The target is 3-aminobutyryl-CoA ammonia lyase.

Target sequence: MKAVIRLRMSMHDAHYGGNLVDGARMLNLFGDVATELLIRHDGDEGLFRAYDSVEFLAPVYAGDYIEAVGEIVEVGNTSRKMKFEARKVIQSRPDINDSAAEVIDEPIVVCRASGTCVVPKDKQRNKR

Starting nanobody, numbered sequentially along the chain: QLQLVESGGGLVQAGGSLRLSCTASGSAIIMGWFRQGPGKEREFVASIIVSNGRTYYVDSVKGRFTISRDNAKNTLYLQMNSLKSEDTAVYYCAAITPEGGRFKMHWGKGTRVTVSS

Computed backbone of the complex, before any changes:
């Protein structure tokens, strides 16, 4: 079971010279993906306990479309281990003109992460 | 506000070594190094998860660079060995902190490393 959030990076997301979006934005997207996975699996929003790994692989700019994907990869009694990947699927092309953009044929992985979430037994509502 | 102060950059001959330092004014959950070479985009170099010490490196620096942290001094290090001309860049310390239920990334001003042949 996978969950996906797709969105366009705004100028509000960019904080540095040029239109650069920082890596914490990707971690916040993964948190939202994780919450959806927990709702679907357990019927509870749960807690994001910790990131176990984070790799920042490519820059993200305002106007880029990001697809954040997550998946539960291990289910314990209360723990849910997850993997995440964020991909740039559309990029702006201001080098061509001020409104140019393109679909990227082979999406660019911009961030990978893994983490652990928790849902207490008394809050697990779905029969699995 | 988290402050990050880098030091240790300079001019070094190819094959040489440098050690970068970054002192943080407060706590972070992840710290790391990025670099920006002439005419290039800023790229990831290395990171460390503060709570468990787990490290990650870009392939081009594996075996040559070592990231580490002194918990007592809240100081991040990058030991750079076997330096190559393509390592010439401004090196930025970065940190991620929790803020209002979300995360925020902080950057230092950078320290320049020049590797001469």
């Amino acid at each position: 079971m996978k969950a996906v959030i797709r969105l366009r990076m705004s100028m509000h997301d960019a904080h540095y010279g040029g239109n650069l979006v920082d890596g914490a934005r990707m971690l916040n997207l993964f948190g939202d993906v994780a919450t959806e996975l927990l709702i679907r699996h357990d019927g509870d929003e749960g807690l994001f306990r910790a990131y176990d790994s984070v790799e920042f692989l490519a820059p993200v700019y305002a106007g880029d479309y990001i697809e954040a994907v997550g998946e539960i990869v291990e289910v314990g009694n209360t723990s849910r281990k997850m993997k995440f990947e964020a991909r740039k699927v559309i990029q702006s092309r201001p080098d061509i003109n001020d409104s140019a953009a393109e679909v990227i044929d082979e999406p660019i992985v911009v961030c990978r992460a893994s983490g652990t979430c928790v849902v207490p037994k008394d809050k697990q509502r779905n029969k699995r | 506000q988290l402050q990050l102060v880098e030091s240790g950059g300079g001019l070094v001959q190819a094959g040489g070594s440098l050690r970068l330092s970054c002192t943080a004014s407060g706590s972070a959950i992840i710290m790391g190094w990025f670099r920006q070479g002439p005419g290039k985009e800023r790229e990831f170099v290395a990171s460390i998860i503060v709570s468990n010490g787990r490290t990650y490196y870009v392939d081009s620096v594996k075996g040559r660079f070592t990231i580490s942290r002194d918990n007592a001094k809240n100081t991040l290090y990058l030991q750079m060995n076997s330096l190559k001309s393509e390592d010439t860049a401004v090196y930025y310390c970065a940190a991620i902190t929790p803020e209002g239920g979300r995360f925020k990334m902080h950057w230092g001003k950078g320290t320049r490393v020049t590797v001469s042949s």

All structures here, and the outcomes judged from their interfaces, are computed predictions rather than measurements.

Arg54Tyr: keep or toss? Toss; predicted binding worsens. The change replaces a flexible, positive binder side chain with a neutral aromatic one. Neither version can be placed reliably on the target, so contacts cannot explain the loss. The starting design remains the incumbent, the best design so far.

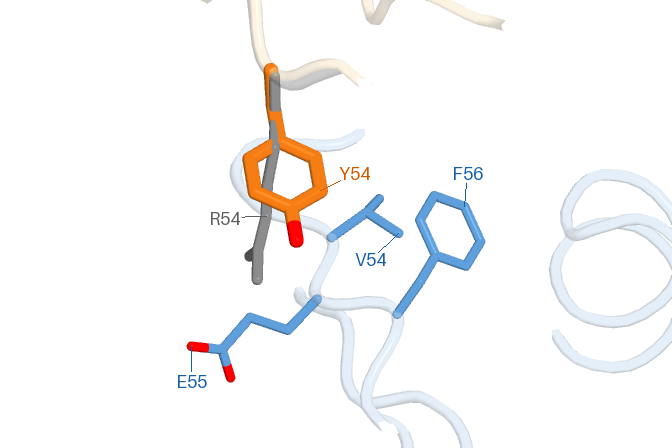
Arg54Tyr with the old binder laid onto the new pose, showing the old side chain in gray, the new in orange, and target Val54, Glu55 and Phe56 in blue. In every panel, a dashed line is a polar contact in that particular model; the description keeps to bonds found in a majority of the models.

Does Tyr56Phe help, hurt or make no difference? It is about neutral in the prediction, and is not adopted. Binder position 56 keeps its ring and loses its hydroxyl, but the binding arrangement is uncertain either way.

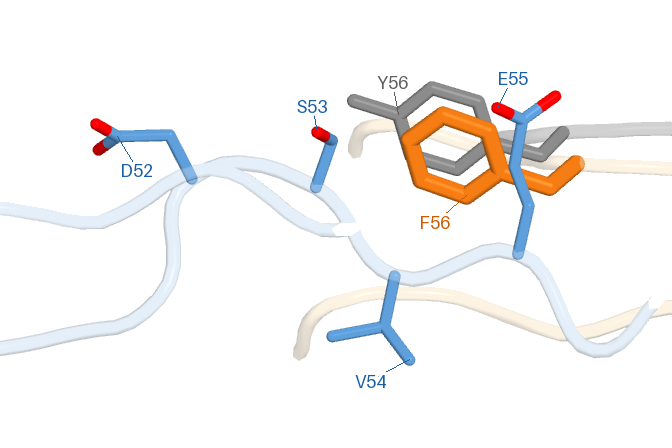
Tyr56Phe, with target Asp52, Ser53, Val54 and Glu55.

Is Ile49Asp an upgrade over the incumbent? No, it is a predicted downgrade. A hydrophobic binder side chain becomes a negative one, which would be costly to bury. That explanation is tentative, since neither design settles into a trustworthy position on the target.

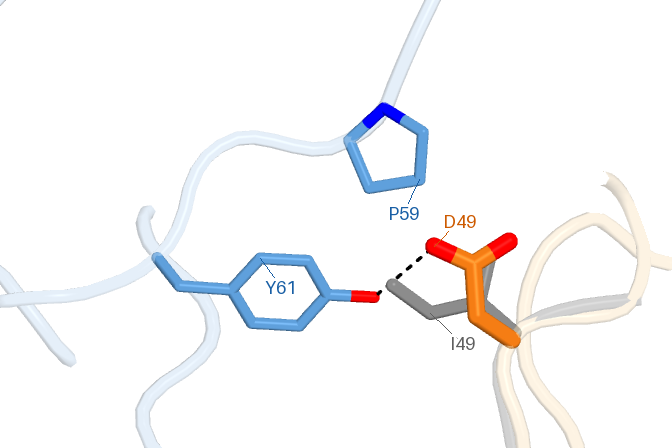
Ile49Asp with the old binder laid onto the new pose, alongside target Pro59 and Tyr61.

In the model, does Tyr56His tighten or loosen the complex? It tightens it, and this variant becomes the incumbent. The binder now has a well-defined placement, with its His56 resting against target Glu55 and hydrogen bonding to it. The smaller ring probably puts a donor where this strand residue can use it, whereas tyrosine holds its donor farther out and the phenylalanine ring has none.

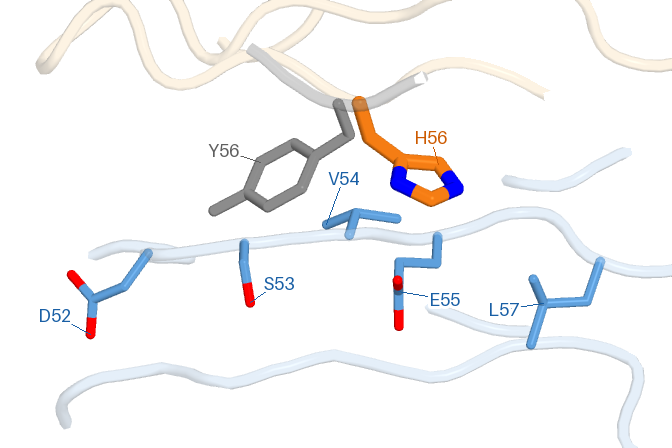
Tyr56His, with target Ser53, Val54, Glu55 and Leu57.

If the incumbent acquires His56Met, which way does binding move? Downward, the model suggests. Methionine can pack but cannot reproduce histidine's hydrogen bond to target Glu55, and the binder's placement becomes uncertain again. This supports a role for the polar ring, and His56 stays.

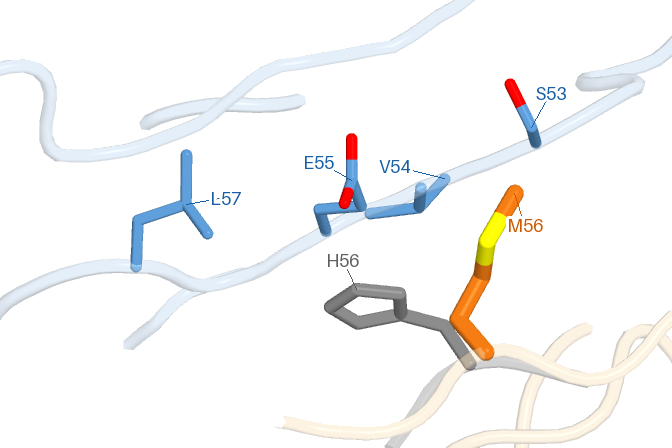
His56Met, with target Ser53, Val54, Glu55 and Leu57.

Does Arg102Gly make the binder less effective? Yes, it is predicted to bind less well. Binder Arg102 lies against target Asn28 and forms a salt bridge with Asp32, though it also sits near the target's positive Arg25. Glycine only grazes Asn28. Losing the bridge and the packing apparently outweighs any relief from repulsion.

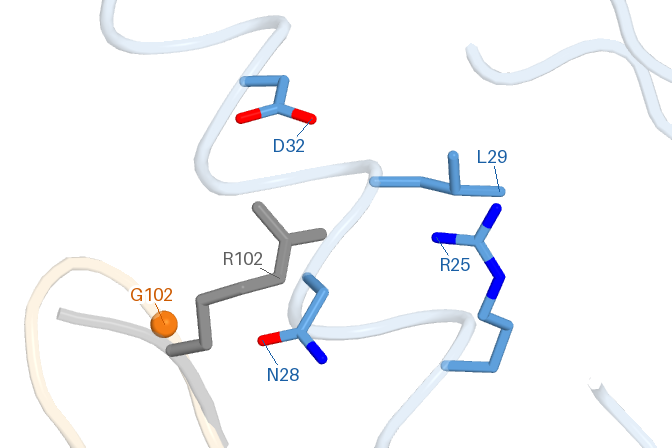
Arg102Gly, with target Arg25, Asn28 and Asp32.

Keep or toss Arg102Asn? Toss; modelled binding weakens. Asparagine preserves the packing against target Asn28 but not the salt bridge to Asp32. Both replacements give up that charge pair, which suggests it matters in this incumbent. Arg102 stays.

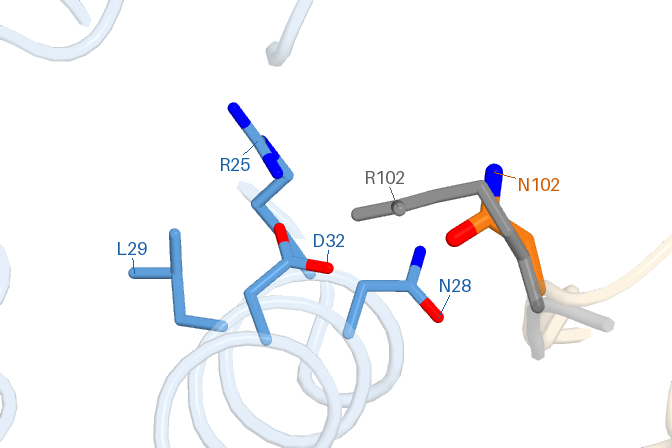
Arg102Asn, with target Arg25, Asn28 and Asp32.

How does Asn52Arg rate: helpful, harmful or neutral? Harmful to predicted binding. Binder Asn52 hydrogen bonds to the backbone of target Asp52, in a strand. With arginine, no dependable complex emerges. Its charge might seem to suit an aspartate, but the existing bond is to the main chain, and a long side chain may overshoot it.

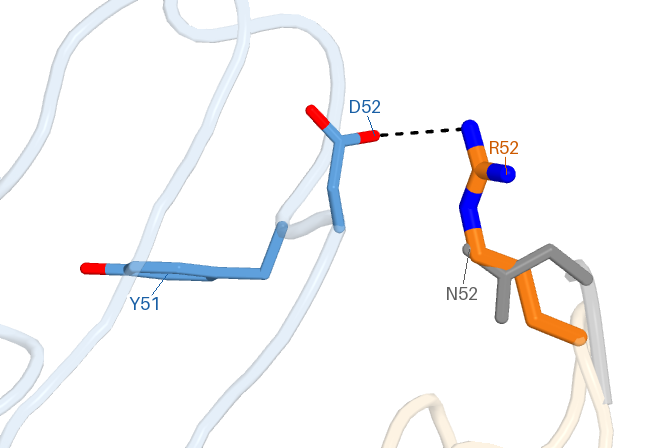
Asn52Arg, with target Tyr51 and Asp52.

Is Asn52His an upgrade on the incumbent? No, it is a large downgrade in the model. The binder's position, previously defined and including the bond to the target's Asp52 backbone, becomes unreliable. Histidine can donate hydrogen bonds, but its ring may not fit where the small amide does.

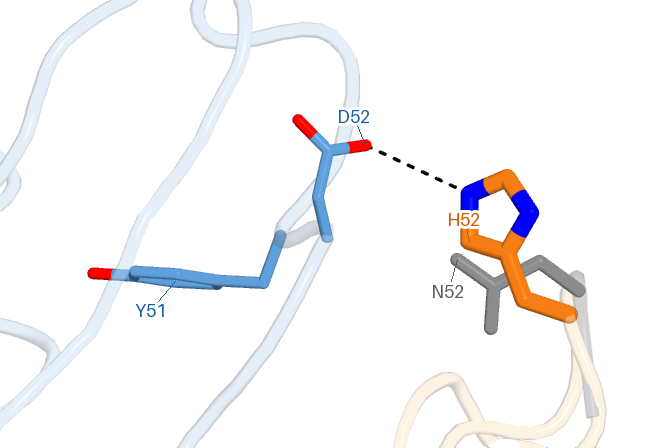
Asn52His, with target Tyr51 and Asp52.

Does Asn52Asp tighten or loosen the computed complex? It loosens it greatly, leaving the docking uncertain. Aspartate is nearly the same size as asparagine, so bulk is an unlikely cause. More plausibly, it cannot donate a hydrogen bond to the backbone of target Asp52, and its charge is repelled by that residue's side chain.

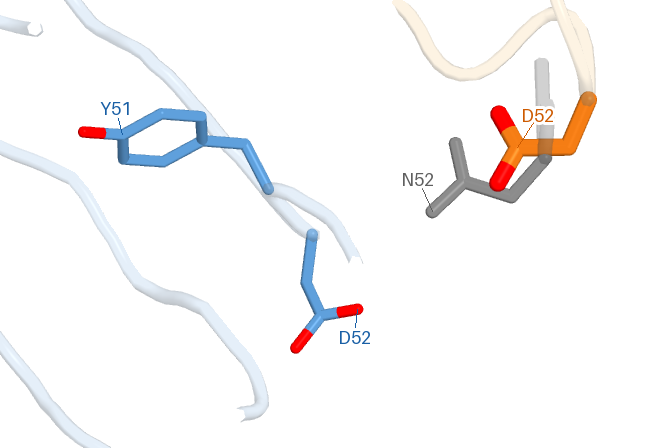
Asn52Asp, with target Tyr51 and Asp52.

Suppose the incumbent gains Pro98Arg: where does binding go? Sharply upward, by prediction, and the change is carried forward alongside His56. Binder Pro98 has no consistent contact with the target, while Arg98 hydrogen bonds to the backbone of target Phe48, another strand residue. Arginine's reach and donor groups probably supply a new anchor, and removing proline may also free the binder's loop.

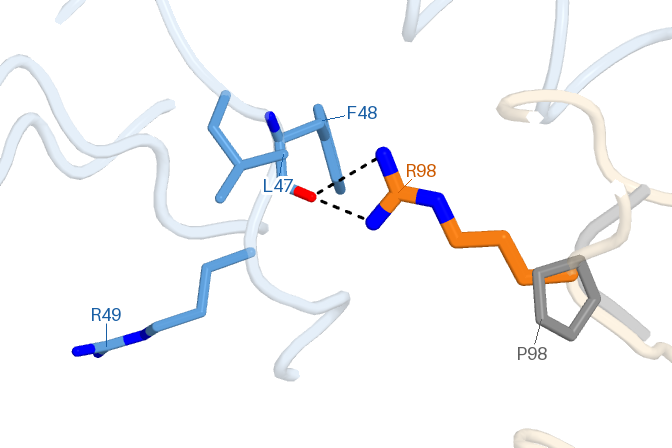
Pro98Arg, with target Leu47, Phe48 and Arg49.

Does Arg54Lys leave the binder less effective? No, it is expected to bind about equally well. Binder Arg54 hydrogen bonds to the backbone of target Asp52 and leans on Ser53. Lysine keeps the Ser53 contact and the positive charge without that bond, so the bond appears dispensable. The incumbent retains arginine.

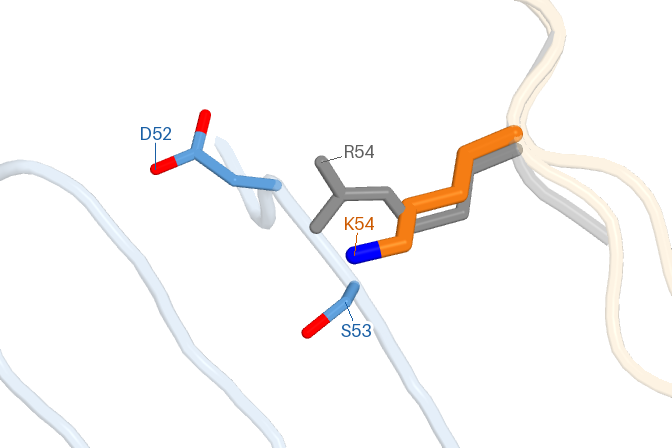
Arg54Lys, with target Asp52 and Ser53.

Asn52Tyr: one to keep or one to toss? Toss; predicted binding falls steeply. Tyrosine packs against target Asp52 and hydrogen bonds to it, but asparagine's bond to the backbone is gone. As with the other replacements here, a compact donor aimed at the main chain seems hard to substitute.

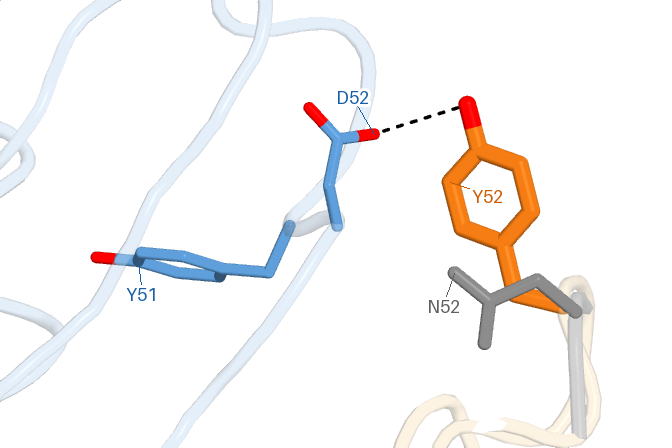
Asn52Tyr, with target Tyr51 and Asp52.

Does Ile96Tyr help, hurt or change nothing? It hurts modelled binding badly. Binder Ile96 nestles against target Leu27, in a helix, and Phe56, in a strand. Tyrosine touches both and also reaches target Gly23 and Ala24, so lost contacts do not explain the result. Its long, polar-tipped side chain may crowd this hydrophobic patch.

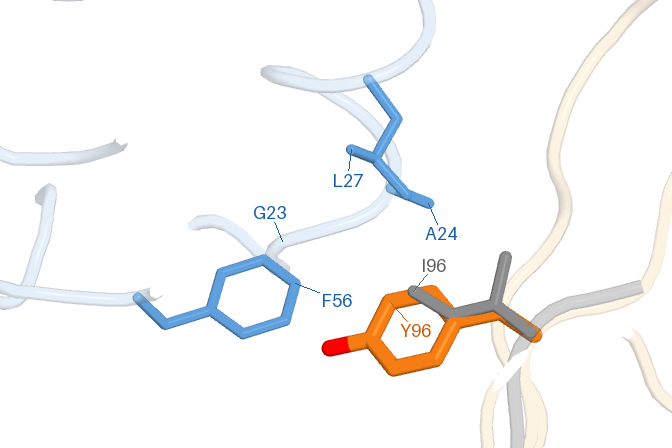
Ile96Tyr, with target Gly23, Ala24, Leu27 and Phe56.

Is Arg98Tyr a step up from the incumbent? No, it is a predicted step down. Binder Arg98's hydrogen bond to the backbone of target Phe48 gives way to a glancing touch on that residue. Size alone seems insufficient here, and arginine's flexible reach to the main chain probably matters.

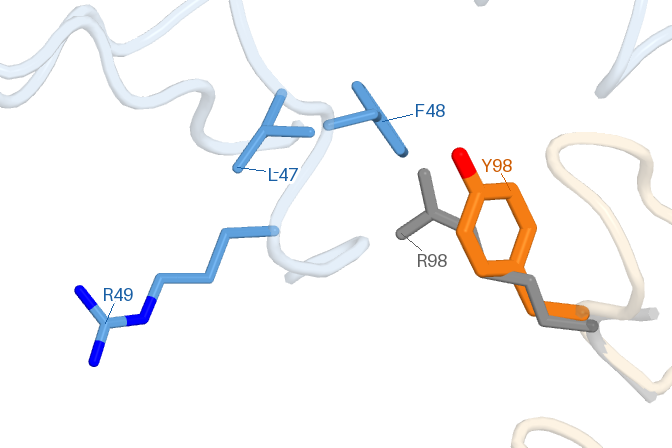
Arg98Tyr, with target Leu47, Phe48 and Arg49.

Does Ile49Leu make the modelled complex tighter or looser? Tighter, and this variant becomes the incumbent. Binder Ile49 contacts target Asp52 and Ser53, while leucine keeps only Asp52. Elsewhere, binder Ile96 gains contact with target Ala24. Moving the side chain's branch point while staying hydrophobic may let the binder seat itself better.

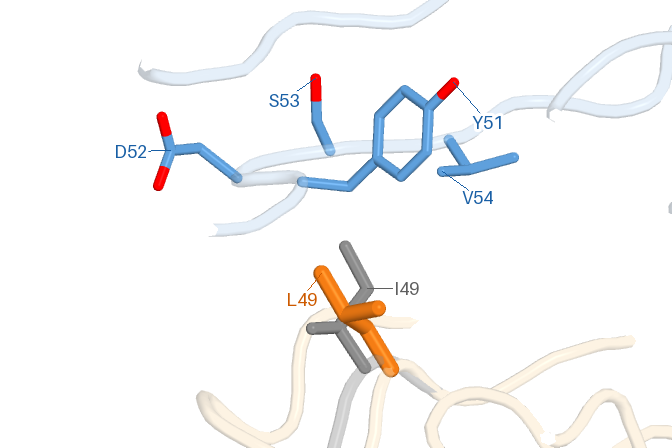
Ile49Leu, with target Tyr51, Asp52, Ser53 and Val54.

If the incumbent takes on Ile96Arg, which way does binding shift? Far downward, according to the prediction. Binder Ile96 sits against target Ala24, Leu27 and Phe56, whereas the arginine variant has no reliable placement. A long, charged side chain probably suits this nonpolar patch poorly, so isoleucine stays.

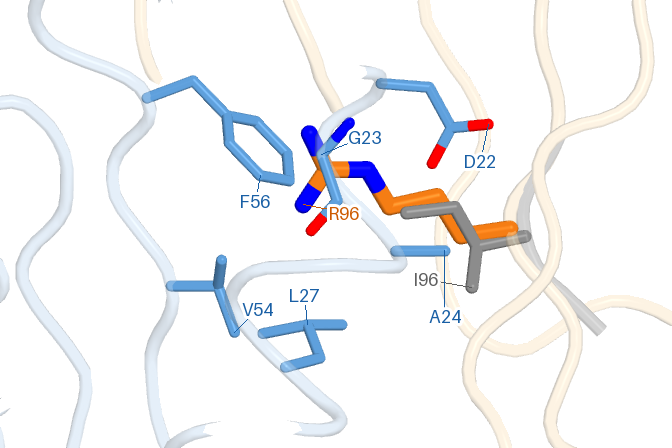
Ile96Arg with the variant laid onto the earlier design's pose, alongside target Ala24, Leu27 and Phe56.

The best design overall is Ile49Leu/Tyr56His/Pro98Arg. It has a confidently modelled interface and is predicted to bind far better than the starting nanobody.

Final sequence: QLQLVESGGGLVQAGGSLRLSCTASGSAIIMGWFRQGPGKEREFVASILVSNGRTHYVDSVKGRFTISRDNAKNTLYLQMNSLKSEDTAVYYCAAITREGGRFKMHWGKGTRVTVSS

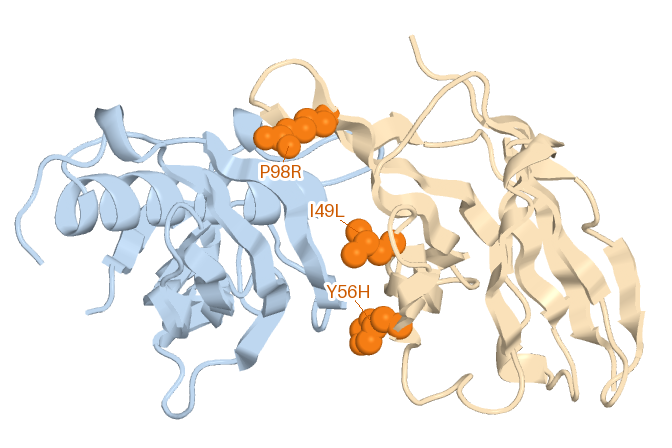
The whole final complex, with the target in pale blue, the binder in pale orange and the side chains that differ from the start as orange spheres.

Against this target, the predictions favor well-placed hydrogen bond donors along the strands. Binder position 52 does best with asparagine's small amide, bonded to the backbone of target Asp52. Position 98 favors the long arginine, which in the final complex reaches the backbone of target Phe48 and Arg49. Position 56 favors histidine's compact polar ring against target Glu55, and position 54 accepts either arginine or lysine beside target Ser53.

The predictions also favor medium-sized aliphatic side chains: leucine at binder position 49, and isoleucine at 96 against target Ala24, Leu27 and Phe56. Binder Phe44 and Phe103 pack against the same patch, and binder Glu41 hydrogen bonds to target Tyr61, though no variant tests these. Arginine is preferred over glycine or asparagine at binder position 102, but its salt bridge is not among the final contacts.

The changes to avoid, by these predictions, are larger or acidic residues at binder position 52, bulky or charged ones at 96, and giving up His56 or Arg98. With less certainty, the same goes for aspartate at 49 and tyrosine at 54. Fit appears to count for more than how much of the target a side chain touches.